# Side-chain changes at the interface between a minibinder and acyl carrier protein

The starting design was a 63-residue minibinder that lay against its target, acyl carrier protein, with three helices.

Target sequence: MTDDVLLNKTDDALEKNVLERVKSMVSKQLTADPSQVVLNARFIEDLGADSLDTVELVMAFEEEFSLDISEEAANKIMTVGDAVKFITHELQNKK

Starting binder sequence: PSRREEIMEAIKNPYVFKFVKEMYKKLLKEMSDRSKKEVKEIMWEILDELWDDEEFKKLREKQ

On binder helix 1, Met8 touched target Ser51 and Lys12 made a backbone hydrogen bond to target Asn75. Helix 2 covered a hydrophobic target patch formed by Leu52, Val55 and Met59 and reached the flanking Glu56, Glu62 and Glu71. Helix 3 surrounded target Leu52 and formed salt bridges with target Asp50, Asp53 and Glu56.

All structures and binding effects described here were computed, and experiments would be needed to confirm them. Each variant was made from, and compared with, the best binder so far, termed the template.

## Contacts along the hydrophobic patch

The first variant combined Phe17→Ile and Leu28→Ser on helix 2. Phe17 had rested on target Val55, Glu71 and Ala74, whereas Leu28 had only grazed target Met59. Predicted affinity fell sharply, and no reliable complex was obtained. Both β-branched isoleucine and serine may have weakened the helix, but their effects were not separated.

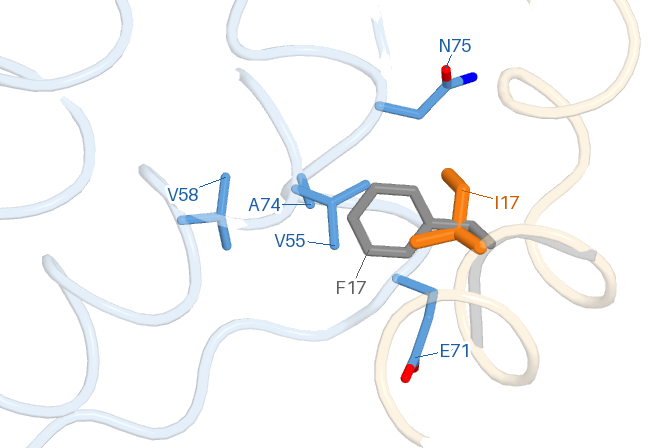
Phe17→Ile is shown with the old side chain in gray, the new in orange, and target Val55, Val58, Glu71, Ala74 and Asn75 in blue. In every panel, a dashed line is a polar contact in that particular model; the text follows the consensus of the predictions, so the two can differ.

Met8→Asn and Met43→Phe replaced side chains touching target Ser51 and Leu52, respectively. The pair was predicted to be neutral and was not kept. Asn8 formed hydrogen bonds with target Ser51 and the Leu52 backbone, and Phe43, on helix 3, stayed on target Leu52. Packing lost at binder Phe17 and Trp44 may have offset the gains.

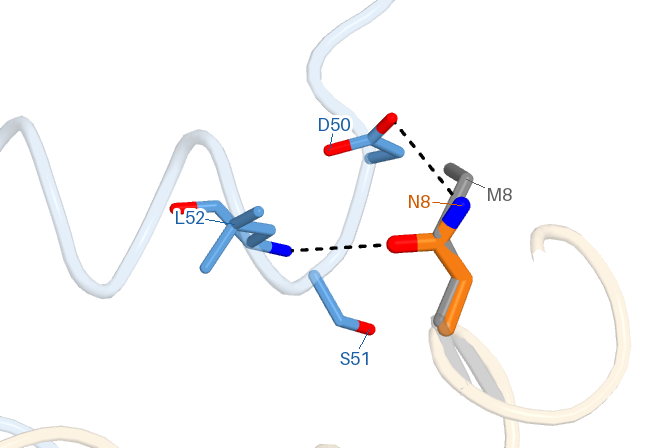
Met8→Asn is shown near target Asp50, Ser51 and Leu52, with the old binder superposed on the new pose.

Phe17→Gln was tested with Tyr24→Ala, which removed a helix 2 ring that had contacted target Leu52 and Met59 and hydrogen-bonded to target Glu56. The combination was computed to be highly unfavorable. The binder could not be placed confidently, probably because much of its nonpolar contact surface was gone.

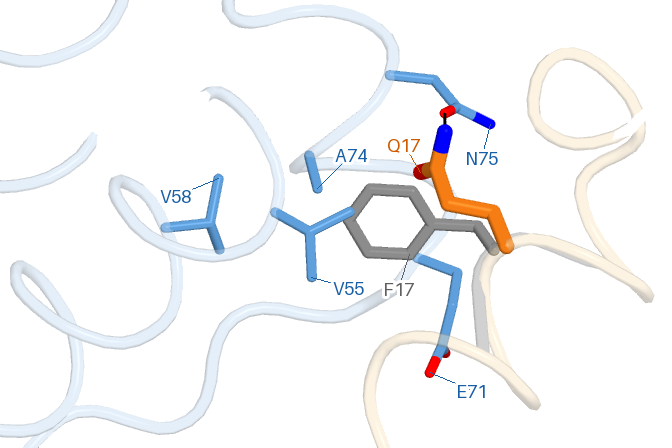
Phe17→Gln is shown beside target Val55, Glu71 and Ala74.

Phe17→Asp was paired with Leu47→Gln, at a helix 3 position in marginal contact with target Leu52. This variant was predicted to be strongly deleterious and gave no dependable binding mode. A carboxylate would plausibly suit neither target Val55 nor Glu71, although the glutamine may also have contributed.

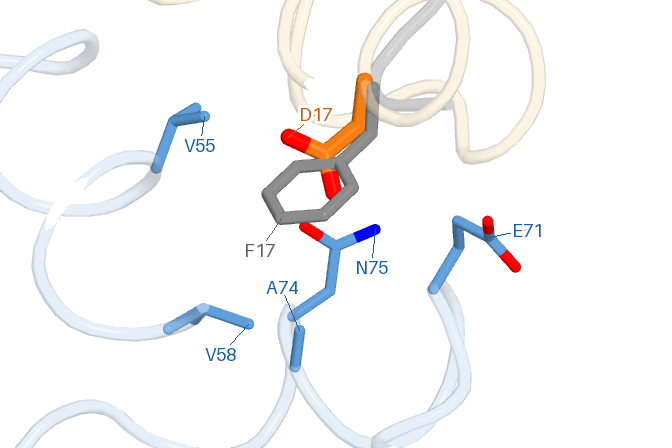
Phe17→Asp is superposed on the template pose near target Val55, Glu71 and Ala74.

## The glutamates flanking the patch

Lys21→Met altered a helix 2 residue that had lain across target Val55 and Met59 and formed a salt bridge with target Glu62. Predicted affinity fell. Methionine preserved both nonpolar contacts, which pointed to the missing charge as the cause.

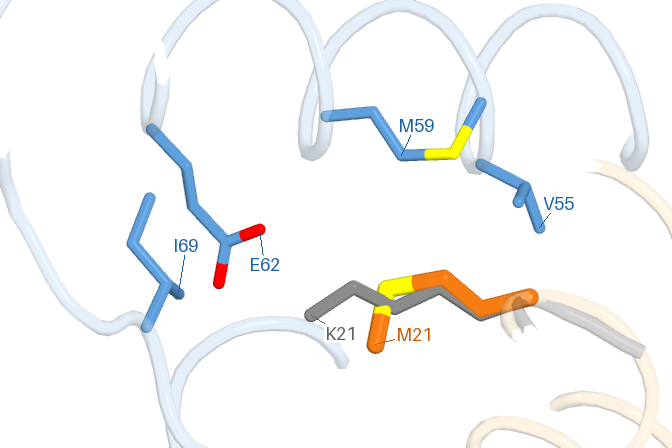
Lys21→Met is shown with target Val55, Met59, Glu62 and Ile69.

Phe17→Leu replaced the ring beside target Val55, Glu71 and Ala74, while Lys36→Arg replaced the helix 3 partner of target Glu56. Predicted affinity rose markedly, and this variant became the template. Leu17 retained only the contact with target Glu71, and Arg36 both bridged to and lay against target Glu56. Binder Lys21 gained a salt bridge to target Glu71. A smaller, helix-favoring hydrophobe may have let the charged groups settle closer, but neither change was tested alone.

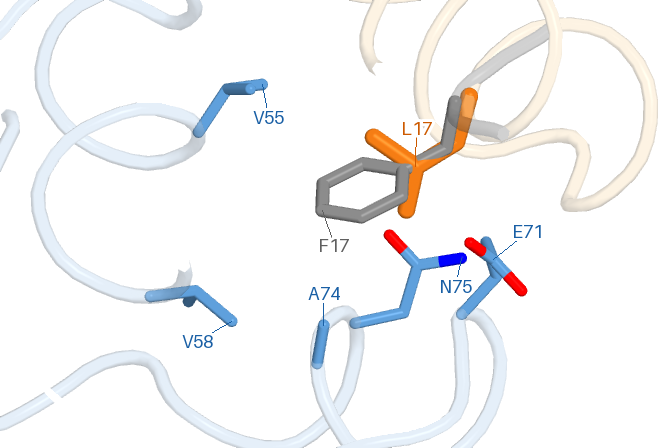
Phe17→Leu is shown beside target Val55, Glu71 and Ala74.

Lys21→Arg and Lys25→Arg followed on helix 2. Both lysines had touched target Met59, and Lys21 had paired with target Glu62 and Glu71. The changes were predicted to be beneficial and were carried forward. Arg21 kept both salt bridges and hydrogen-bonded to the backbone of target Ile69, while Arg25 added a bridge to target Glu62. The reach and extra hydrogen-bond donors of guanidinium groups probably suited this acidic edge.

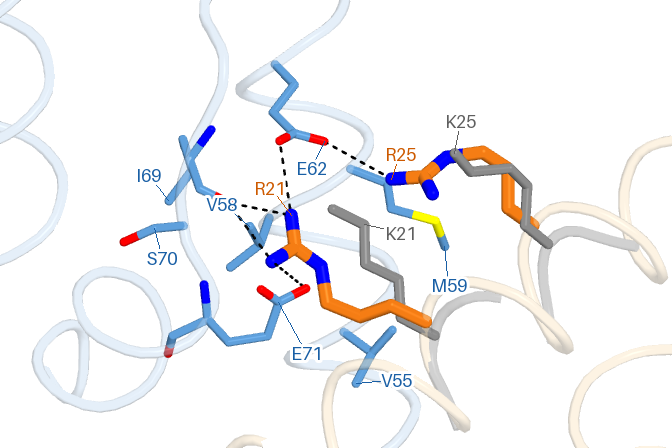
Lys21→Arg and Lys25→Arg are shown with target Val55, Met59, Glu62, Ile69 and Glu71.

Pro14→Tyr, early in helix 2 and loosely adjoining target Glu71, Glu72 and Asn75, was combined with the reversion Arg21→Lys. A large fall in predicted affinity resulted. Tyr14 rested on target Glu71, and Lys21 kept the salt bridges but not the bond to target Ile69. That loss, or removal of a proline shaping the start of the helix, could have been responsible.

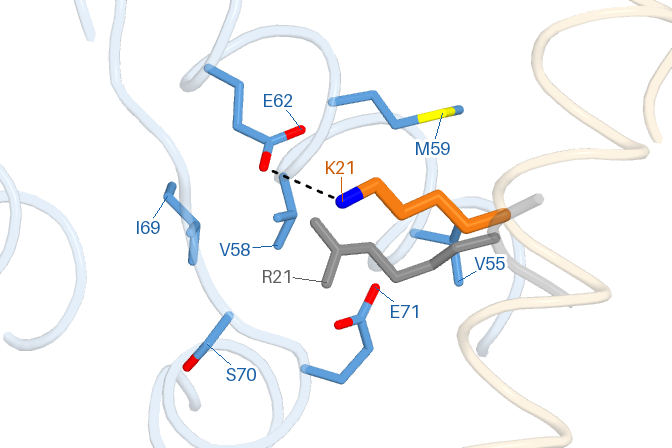
Arg21→Lys is shown with target Val55, Met59, Glu62, Ile69 and Glu71.

## The target surface around Asp50 and Leu52

Val20→Lys and Leu28→Pro affected helix 2 residues that had brushed the target, Val20 at target Leu52 and Val55 and Leu28 at target Met59. The variant was computed to be very unfavorable, with no credible complex. Proline may have broken the helix, and lysine may have put a charge in nonpolar surroundings.

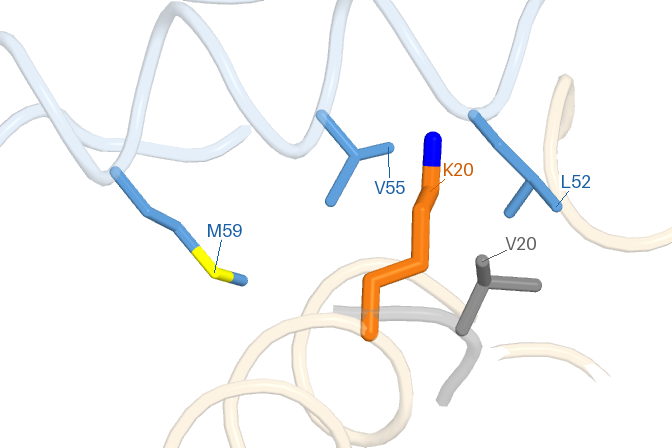
Val20→Lys is shown near target Leu52, Val55 and Met59.

Arg25→Leu was introduced with Lys40→Glu. Arg25 had engaged target Met59 and Glu62, and Lys40, on helix 3, had lain against target Leu52 while bridging target Asp50 and Asp53. Predicted affinity fell steeply, and the binding mode became uncertain. Repulsion between binder Glu40 and the target aspartates was a likely cause, perhaps compounded by loss of the arginine.

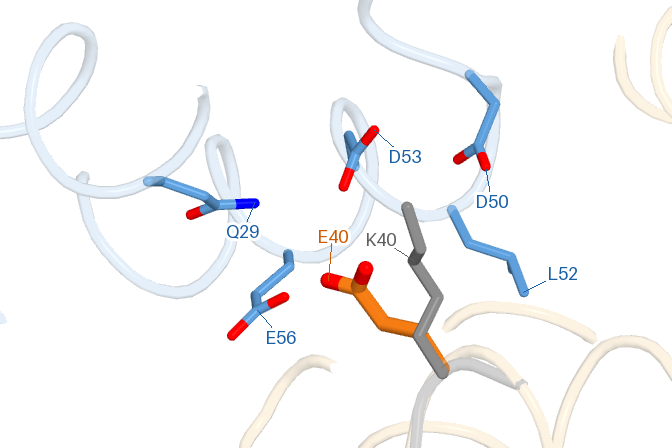
Lys40→Glu is superposed on the template pose near target Asp50, Leu52, Asp53 and Glu56.

Met8→Arg, at a position then touching target Ile44, Asp50 and Ser51, accompanied the reversion Arg25→Lys. Predicted affinity was essentially unchanged, so the template stood. Arg8 formed a salt bridge with target Glu45, as did binder Arg4 with target Asp50, whereas Lys25 did not bridge to target Glu62. These effects may have cancelled.

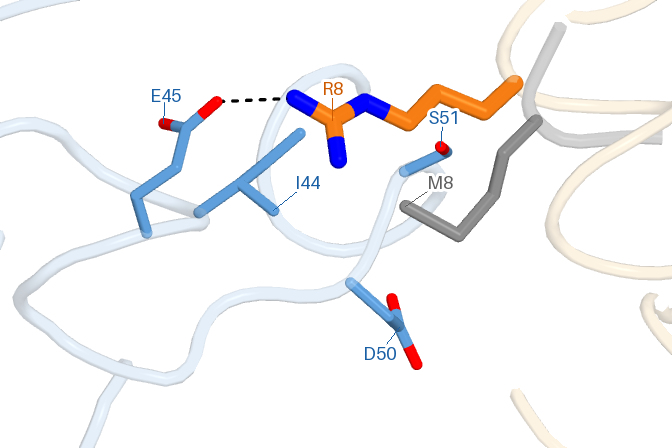
Met8→Arg is shown with target Ile44, Glu45, Asp50 and Ser51.

Val20→Asn was a single change at the position skimming target Leu52 and Val55. It was predicted to be severely deleterious, and no trustworthy pose emerged. Such slight contacts did not explain the size of the effect; valine may have supported the binder's own hydrophobic packing.

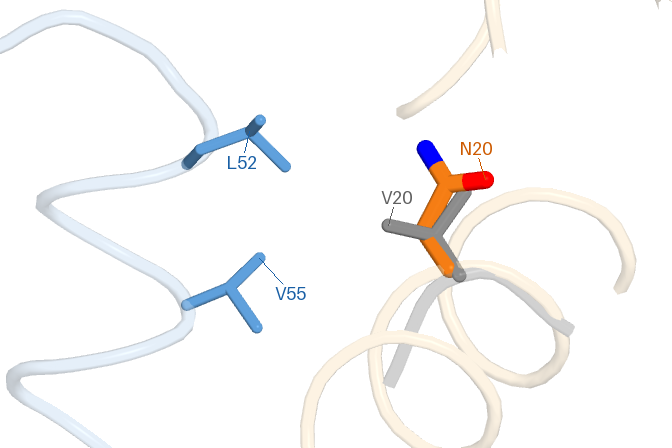
Val20→Asn is superposed on the template pose beside target Leu52 and Val55.

Lys12→Ser and Lys40→Asp replaced the lysines that had engaged target Asn75 and the target Asp50/Asp53 pair, respectively. Together they were computed to be strongly unfavorable and left the complex poorly defined. As with glutamate, an acid at binder position 40 was probably repelled, though the serine's share was unknown.

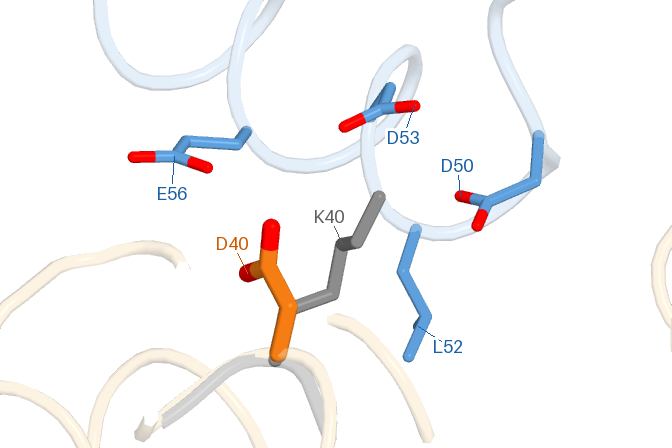
Lys40→Asp is superposed on the template pose near target Asp50, Leu52, Asp53 and Glu56.

Met8→Ser shortened the side chain lying against target Ile44, Asp50 and Ser51. Predicted affinity rose, and the change entered the template. Ser8 hydrogen-bonded to target Ser51, and binder Tyr24 regained a hydrogen bond to target Glu56. Because the asparagine and arginine variants had been neutral, small size may have mattered as well as polarity, although both had carried a second change.

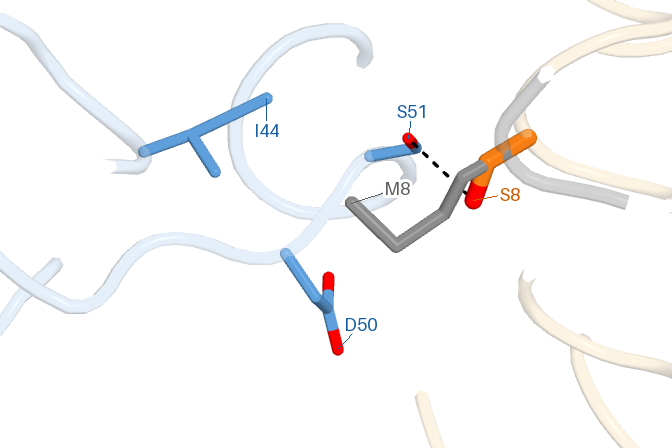
Met8→Ser is shown with target Ile44, Asp50 and Ser51.

## Polar contacts around the patch

Tyr24→Phe and Lys40→Leu removed the hydroxyl bonded to target Glu56 and the amine paired with target Asp50 and Asp53. The variant was predicted to be highly deleterious. Phe24 still touched target Glu56 and Met59, and Leu40 met target Leu52 and Glu56, but packing apparently could not replace the polar interactions.

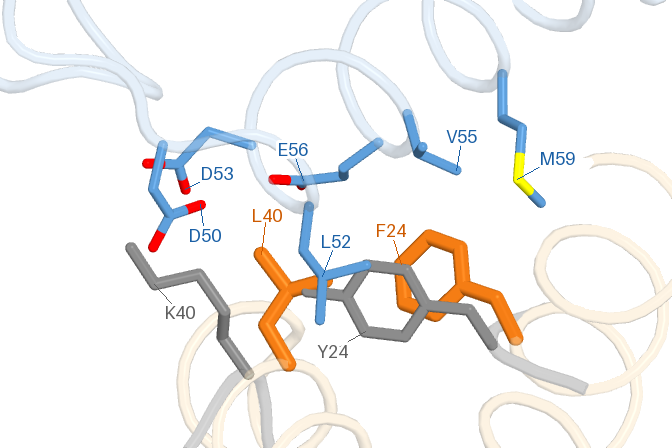
Tyr24→Phe and Lys40→Leu are shown with target Asp50, Leu52, Asp53, Glu56 and Met59.

Arg4→Lys, on helix 1 at the fringe of target Asp50, was combined with Arg21→Phe, which replaced the partner of target Glu62, Ile69 and Glu71. Predicted affinity fell. Lys4 made no persistent target contact, while Phe21 spread over target Val55, Val58, Met59, Glu71 and Ala74. As with methionine here, nonpolar contact seemed a poor substitute for charge pairing.

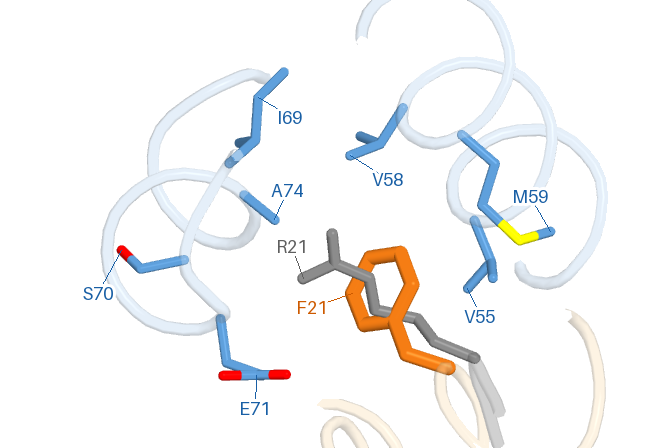
Arg21→Phe is shown with target Val55, Val58, Met59, Glu71 and Ala74.

## The whole interface

The best design carried Met8→Ser, Phe17→Leu, Lys21→Arg, Lys25→Arg and Lys36→Arg. Its interface was modelled with confidence, and its predicted affinity was far above that of the starting design.

Final binder sequence: PSRREEISEAIKNPYVLKFVREMYRKLLKEMSDRSRKEVKEIMWEILDELWDDEEFKKLREKQ

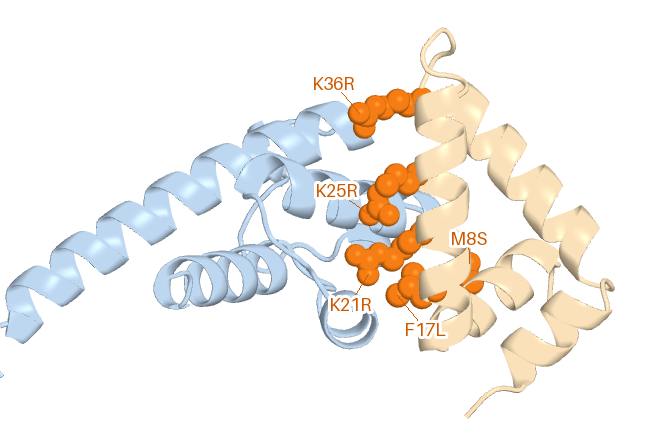
The final complex is shown with the target in pale blue, the binder in pale orange and the changed side chains as orange spheres.

The predictions favored a binder that covered the target's hydrophobic patch and met the surrounding acids with positive charge. Binder Tyr24 spanned the patch while hydrogen-bonding to target Glu56, and binder Met43, Trp44 and Leu47 gathered around target Leu52. Arginines at binder positions 21, 25 and 36 engaged target Glu56, Glu62 and Glu71, and binder Lys40 paired with target Asp50 and Asp53. Serine at binder position 8, leucine at 17 and valine at 20 completed the preferred surface.

The predictions disfavored nonpolar residues at binder position 21 and polar ones at 20. On the evidence of paired changes only, they also disfavored acids or leucine at 40, polar residues or isoleucine at 17, replacement of Tyr24 or Pro14, and serine or proline at 28.